Client: The target is a lipocalin family protein from Carboxylicivirga, possibly just one domain of it. Where does my 70-residue minibinder sit?

Target: MKFRFLLSTLFIVAVLFSSCDKDDDGISVSKDELIGKWALVSATYTVNGVTESETDLNETITFNEDDTYSMSYDGFLEEEGQYSISGNKLTLTIGEGDEMEQGVMTITHFSDNSFTISASESEEFMGETFSVSFTSEYERVID

Starting binder: RSRIFPFYSKRFKRAVVKILRRLVKENADEEEAPFLNDLIEELKKADDDDFMFILALIWFLIKKIRERKQ

A model of the two together, with the target as the first chain:
Amino acid sequence: MKFRFLLSTLFIVAVLFSSCDKDDDGISVSKDELIGKWALVSATYTVNGVTESETDLNETITFNEDDTYSMSYDGFLEEEGQYSISGNKLTLTIGEGDEMEQGVMTITHFSDNSFTISASESEEFMGETFSVSFTSEYERVID
Amino acid sequence: RSRIFPFYSKRFKRAVVKILRRLVKENADEEEAPFLNDLIEELKKADDDDFMFILALIWFLIKKIRERKQ
């Protein structure tokens, strides 16, 4: 019985440490560091452990001072929305009101001229876990 | 609800289709392959809500085919 109360206490402590330990040893990116235009140089996709890489990439993403972003493919604007950055989490938002959609990605590497993001999604199907993930690497476009 | 699809759906769908077509070619016989390729065409047309379900279904069917070959 006492051990179960310790588990409850440990959960509370773990939550507090999670607030203090959430990726503090990892990457923290400011908005100012992210502003600019970036070209996709590597994209890898995994479906339940099977991987496919893209090698013919012609995508750019631009982060603006006004909290907006845009993505272009082959020089044509394909996507616009808002972004926010907190620690190593990049959030992209498209649409408004009831049609608003958000994607949260993790920055796994960041430097002055390069960054890498990843995300994953899992579903249960027929009693098995089904997962997909991606990793994308970008390089800053120097003007 | 947060999803991968809204932000990378064009590249993601293309990569997923490549993976699935490769798996169909490697595992399915001449009776199975047309059916699975038709499901892949439906996957390409699916909206975001249906995409993961159809993908999981195709994956499950390919898995069962691979188990039959063992």
């Amino acid at each position: 019985m006492k051990f179960r109360f310790l588990l409850s206490t440990l959960f509370i402590v773990a939550v507090l440490f999670s607030s203090c330990d959430k990726d503090d040893d990892g990457i923290s990116v400011s908005k100012d560091e992210l502003i600019g235009k970036w070209a996709l140089v590597s994209a890898t996709y995994t479906v339940n452990g099977v991987t496919e890489s893209e090698t013919d990439l012609n995508e750019t993403i631009t982060f603006n001072e006004d909290d907006t972003y845009s993505m272009s493919y082959d020089g044509f604007l394909e996507e616009e929305g808002q972004y926010s950055i907190s620690g190593n989490k990049l959030t992209l938002t498209i649409g408004e009101g009831d049609e608003m959609e958000q994607g949260v990605m993790t920055i796994t590497h960041f430097s002055d001229n390069s960054f890498t993001i990843s995300a994953s999604e899992s579903e249960e199907f027929m009693g098995e876990t089904f997962s997909v993930s991606f990793t994308s690497e970008y390089e800053r476009v120097i003007d | 609800r947060s999803r991968i699809f809204p932000f990378y759906s064009k590249r993601f769908k293309r990569a997923v289709v490549k993976i699935l077509r490769r798996l169909v070619k490697e595992n399915a016989d001449e009776e199975e392959a047309p059916f699975l390729n038709d499901l892949i065409e439906e996957l390409k047309k699916a909206d975001d809500d249906d995409f993961m379900f159809i993908l999981a279904l195709i994956w499950f069917l390919i898995k069962k085919i691979r188990e039959r070959k063992q």

Consultant: On a site made mostly of strands, mixing hydrophobic residues such as Y45, V47 and F130 with glutamates such as E52, E54 and E59. The binder presents its opening loop and helices 1 and 3. Every structure and outcome here is a computed prediction, not a measurement. The baseline means the best design so far.

Client: Is predicted binding impaired by R3D, F12Y and I19V?

Consultant: Yes, impaired. D3 brings negative charge near target E121. In helix 1, Y12 loses the phenylalanine's packing on target Y45, and the shorter V19 loses target T51. The pose shifts, and any of the three could be responsible.

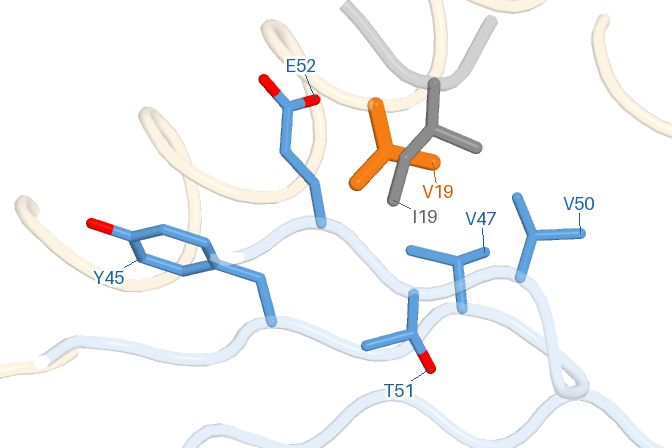
I19V near target Y45, V47, V50, T51 and E52, with the old side chain gray, the new orange and target residues blue. Only one of the repeated predictions is pictured each time, with dashes for its possible hydrogen bonds; the discussion ignores those that don't recur across predictions.

Client: Do Y8K, R11Q and F12Y weaken or strengthen modelled binding?

Consultant: They weaken it, and no reliable pose emerges. These helix 1 mutations replace Y8, which nestles against target M105, I117 and F134; R11, which pairs with target E59; and F12, which rests on target Y45 and V132. A lysine in Y8's hydrophobic surroundings is plausibly costly.

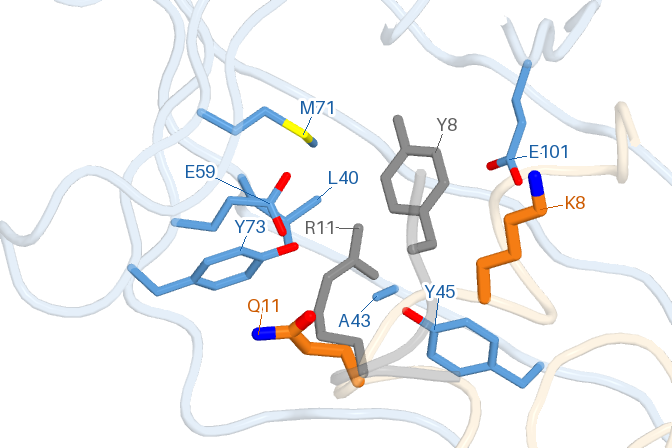
R11Q and Y8K laid onto the earlier pose, near target Y45, E59 and M71.

Client: Would you tag the S2N, F7P, W59F design as better, worse or a tie?

Consultant: A predicted tie, so the start remains the baseline. In the loop, N2 grazes target Q102, and P7 settles against target Y69, M71 and L92, where phenylalanine made little contact. In helix 3, F59 keeps target V47, N48 and F130 but loses V50.

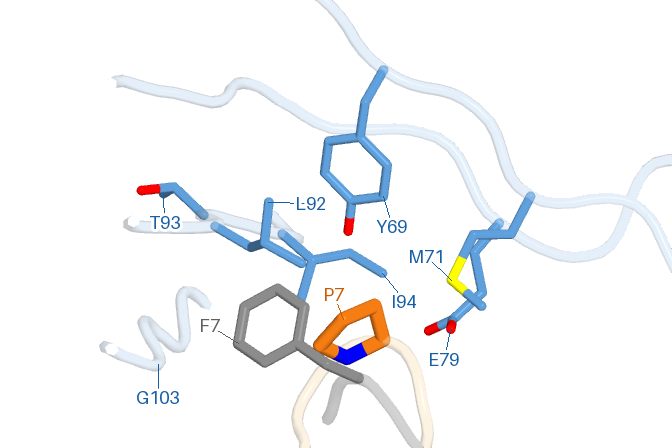
F7P near target Y69, M71 and L92.

Client: With R1S, P6G and F7P, is binding expected to be less or more avid?

Consultant: More avid, and all three are carried forward. P7 again meets target M71 and L92, while S1 and G6 only brush the surface. Binder F5 gains target S120, V132 and S133. Moving the rigid proline and adding a flexible glycine may help the loop seat itself.

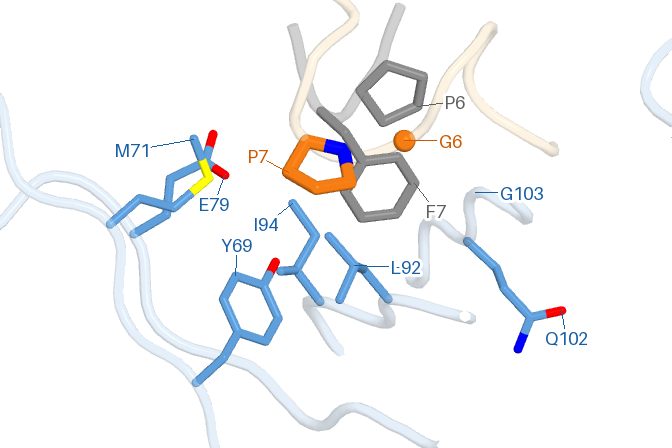
F7P and P6G near target M71, L92, Q102 and G103.

Client: Is the binder improved by G6E, A15L and L55F?

Consultant: It appears not; predicted binding is far worse. E6 approaches the similarly charged target E79. The bulkier L15 trades target E52 for E54, and F55 leaves target F130 for V47. The pose moves, pulling binder F5 off target A119, S120 and E121.

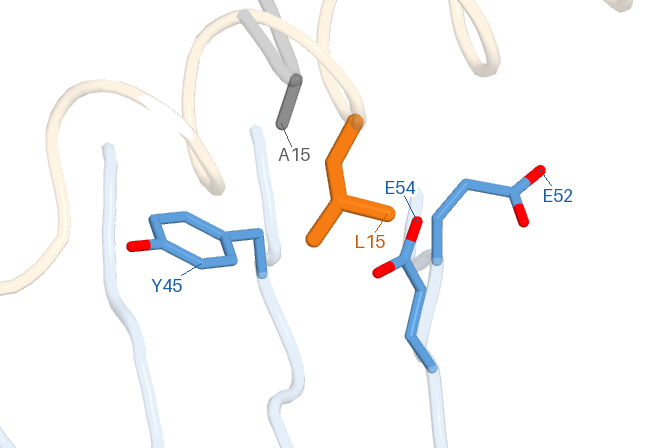
A15L near target Y45, E52 and E54.

Client: Do A15G, N37E and D48P impair binding?

Consultant: No, it's predicted to be preserved, and the baseline stays. G15 gives up alanine's packing on target Y45 and E52, though binder I19 now reaches Y45, perhaps compensating. E37, in helix 2, has no steady target contact, and P48 only skims target E101.

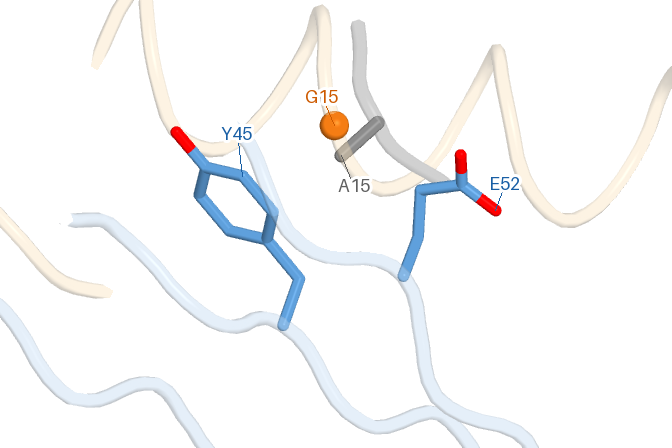
A15G near target Y45 and E52.

Client: Does L55K weaken or strengthen binding?

Consultant: It greatly weakens predicted binding. Lysine forms a salt bridge with target E123, but leucine's packing on target F130 goes, and binder M52 loses target F130 and V132. This lone mutation suggests that the charge pair cannot replace the hydrophobic contact of helix 3.

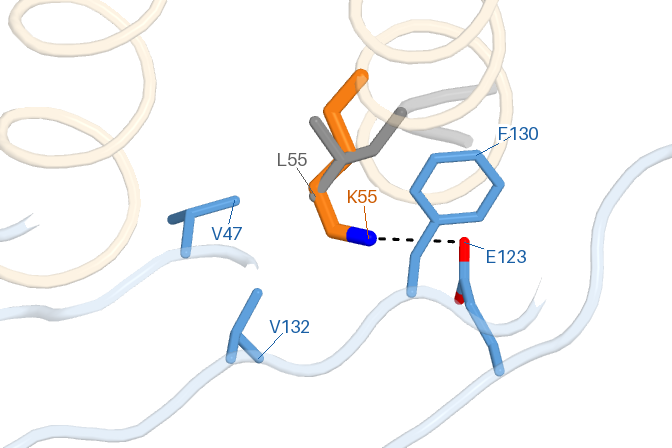
L55K near target E123, F130 and V132.

Client: Better, worse or a tie for D49M, A56M and W59G?

Consultant: Far worse, as modelled. M49 hardly meets the target, and M56 keeps alanine's partners, target F125 and F130. Glycine strips away the ring that covered target V47, N48, V50 and F130, and may loosen the helix. The pose shifts, and binder L57 and F60 leave target F125.

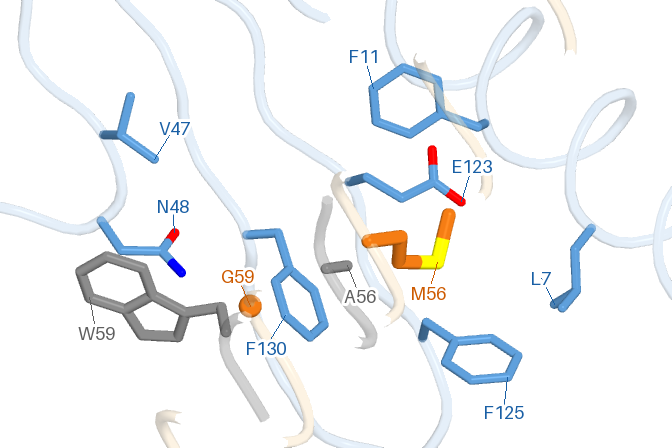
A56M and W59G near target V47, N48, F125 and F130.

Client: Does the A15T, K18E, L55V design bind less or more avidly than the baseline?

Consultant: Much less avidly, by prediction. T15 adds a hydrogen bond to target E54, and V55 retains target F130. But E18 replaces lysine's salt bridge to E54 with a negative charge beside target E52 and E54. Repulsion is a likely contributor, and the pose changes.

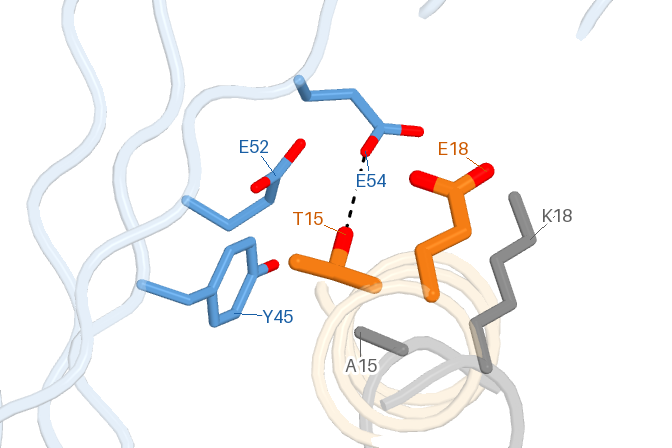
A15T and K18E near target Y45, E52 and E54.

Client: Do I4L, R11T and I19F improve the binder?

Consultant: Apparently not; computed binding drops sharply. L4 gains packing around target A119 and F134, and F19 keeps isoleucine's partners. T11 hydrogen-bonds to target E59, but arginine's salt bridge there and its hydrogen bonds to target Y45 and S136 disappear as the pose shifts. Threonine probably lacks the reach and charge needed.

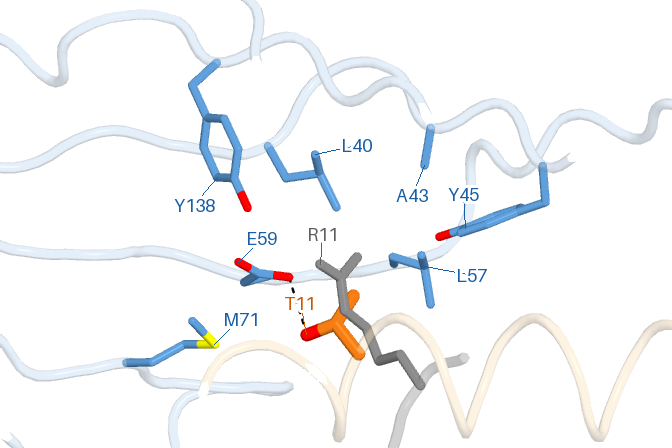
R11T near target Y45 and E59.

Client: Is binding impaired by S2N, E42I and W59F?

Consultant: Not at all; predicted binding is enhanced, making this the baseline. F59 keeps all of tryptophan's partners, and binder L55 gains target V47, perhaps accommodated by the smaller ring. N2 brushes target E101 and Q102, while I42 has no steady contact. S2N and W59F also featured in an earlier tie, so the credit is uncertain.

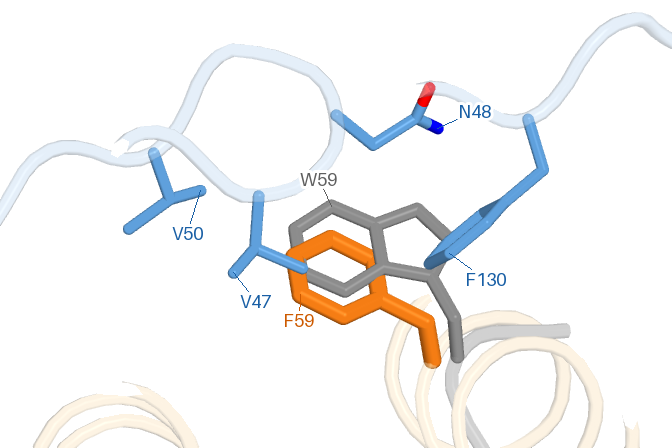
W59F near target V47, N48, V50 and F130.

Client: Do F5H, Y8L and K18Q weaken or strengthen binding?

Consultant: They weaken it greatly in the prediction. The more polar H5 abandons phenylalanine's seat on target A119 to E121 and V132 to F134. L8 holds target M105 and F134 but loses M71, I117 and the hydrogen bond to Y138. Neutral Q18 forfeits the salt bridge to target E54.

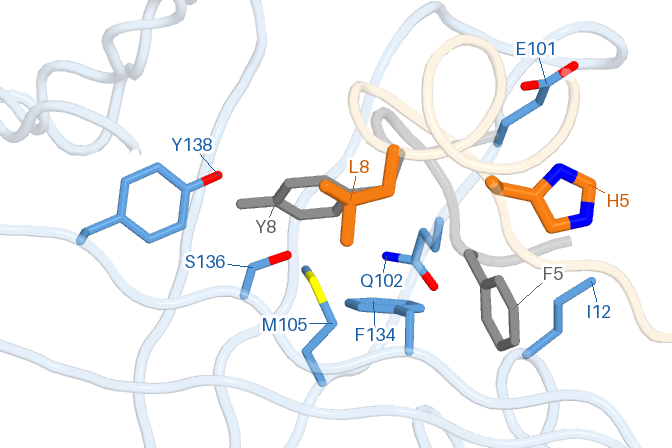
Y8L and F5H near target E101, Q102, M105, F134 and Y138.

Client: How would you tag N2D, G6W and R11M: better, worse or a tie?

Consultant: Predicted far worse. D2 and W6 make only glancing contact, like their predecessors. M11 still lies against target L40, but loses arginine's hydrogen bonds and its salt bridge to target E59, and the pose moves. Length without a charged tip seems insufficient, though the loop mutations may contribute.

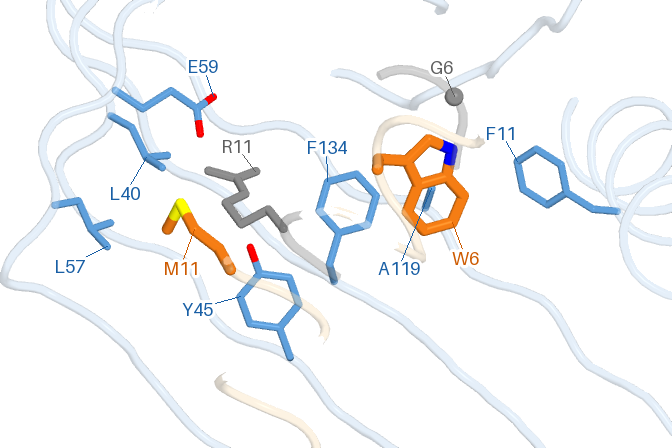
R11M and G6W near target L40, Y45, E59 and F134.

Client: Is the A15M design expected to bind less or more avidly?

Consultant: Less avidly. Alanine touches target Y45, while methionine also reaches E52, S53 and E54. Yet the pose shifts, separating binder R3 from target E101 and binder F5 from target A119. I infer that helix 1 sits too close here for extra bulk, which fits glycine being tolerated.

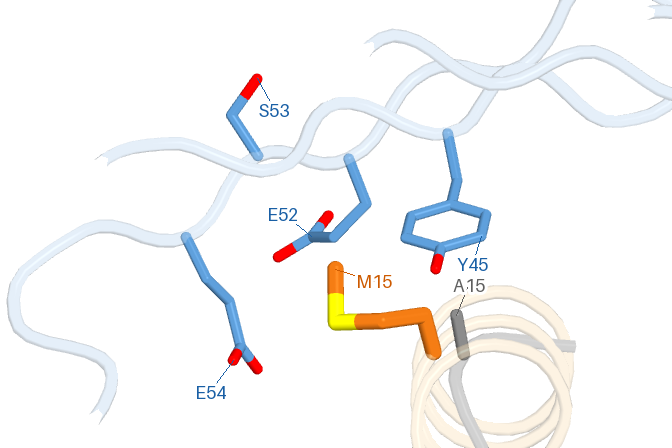
A15M near target Y45, E52, S53 and E54.

Client: Is the binder improved by I4R, L23F and L57F?

Consultant: It appears not; modelled binding is much poorer. R4, where isoleucine scarcely touched, gains a salt bridge to target E79 and a backbone hydrogen bond with target Q102. F23 and F57 keep target V50 and F125, respectively. However, the pose shifts, binder R3 loses target E101, and P7 loses target L92. The new loop contacts may compete with the old.

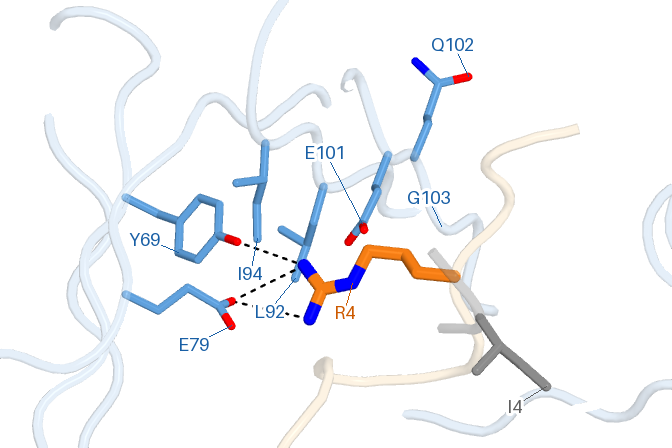
I4R near target E79, I94, E101 and Q102.

Client: Does V16A impair binding?

Consultant: No, it's predicted to enhance it, and A16 joins the baseline. Both residues only graze target V47, but binder F12 now packs against V47, and A15 against target E52. Alanine favors helices, and its small size may let helix 1 settle closer.

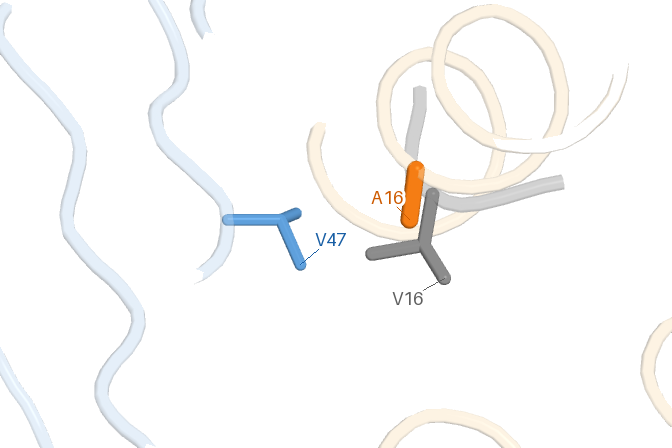
V16A beside target V47.

Client: Do P7F, L55T and L57V weaken or strengthen binding?

Consultant: Computed binding weakens greatly. F7 leaves proline's place on target L92 and I94 for E59, M71 and Y73, and binder F5 loses target S120. The smaller, polar T55 loses target F130 and scarcely reaches V47, while V57 retains target F125. Both the loop and helix 3 may suffer.

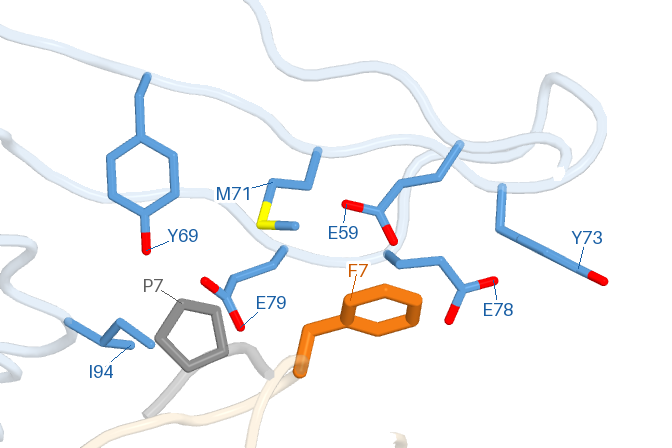
P7F near target E59, M71, Y73 and I94.

Client: Better, worse or a tie with A16V, L23F and D49N?

Consultant: Far worse, by prediction. With valine back, binder F12 loses target V47 and A15 loses target E52, reversing the gains seen with alanine. F23 presses on target V50, which leucine only brushed, and position 49 still lacks steady contact. The reversal probably explains part of the drop.

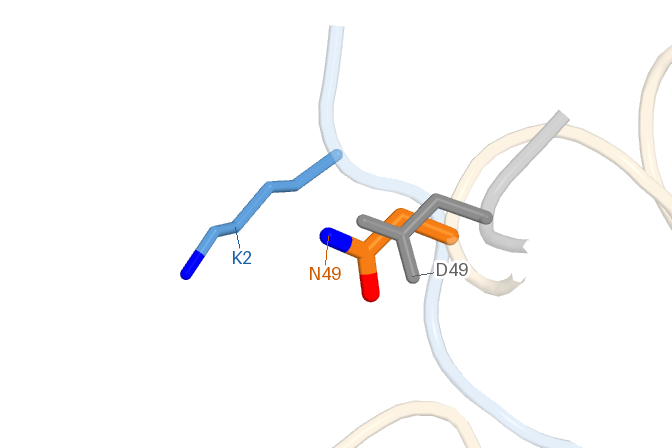
D49N near target K2.

Client: With R3K, S9F and L61S, is binding less or more avid?

Consultant: More avid, as predicted, so all three are kept. K3 rests on target E101 without arginine's salt bridge, and positions 9 and 61 have no steady contact before or after. Binder M52 gains target E121, and F60 trades target M126 for E128 and F130. The mutated residues' own contacts don't explain the improvement.

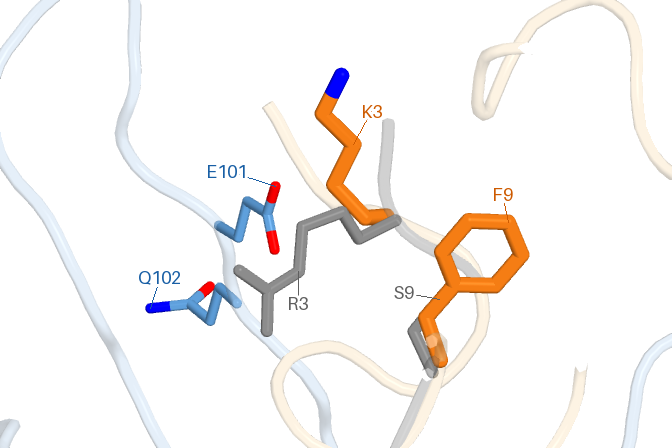
R3K and S9F near target E101 and Q102, with the old binder laid onto the new pose.

Client: Which design is best overall?

Consultant: That one, predicted to bind far better than the start, with a confidently modelled interface. It carries R1S, S2N, R3K, P6G, F7P, S9F, V16A, E42I, W59F and L61S.

Final binder: SNKIFGPYFKRFKRAAVKILRRLVKENADEEEAPFLNDLIEILKKADDDDFMFILALIFFSIKKIRERKQ

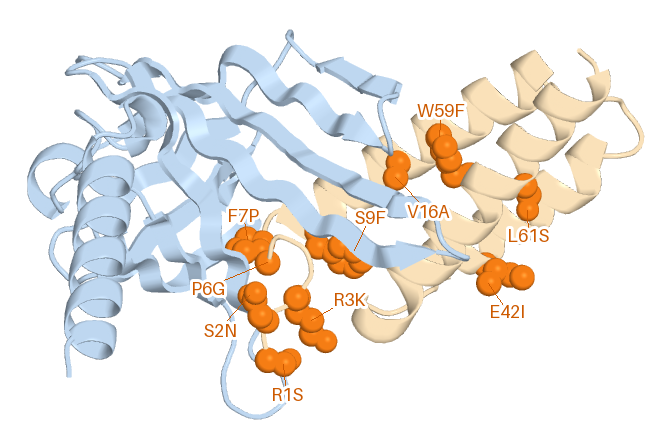
The final complex, with the target pale blue, the binder pale orange and side chains that differ from the start as orange spheres.

Client: What does this target want from a binder?

Consultant: The predictions favor aromatic and hydrophobic anchors bordered by positive charges. In the loop, that means F5 against target V132 to F134, a flexible G6, and P7 on target L92. Helix 1 offers Y8 to target M105, I117, F134 and Y138, F12 to target Y45 and V47, and I19 to target V47 and V50. Long, positive side chains at binder 11, 14, 18 and 22 face target E59, E54 and E52, while 15 and 16 do best small. Helix 3 covers target V47, F125 and F130 with hydrophobic residues, notably leucine at 55 and an aromatic ring at 59.

The predictions disfavor acidic residues beside the target's glutamates, bulk at 15, polar replacements at 55, and stripping away the rings or R11's charge. The single mutations at 15, 16 and 55 give the clearest evidence; the rest is inferred from contacts and grouped mutations. A new contact is no gain if it displaces the existing anchors.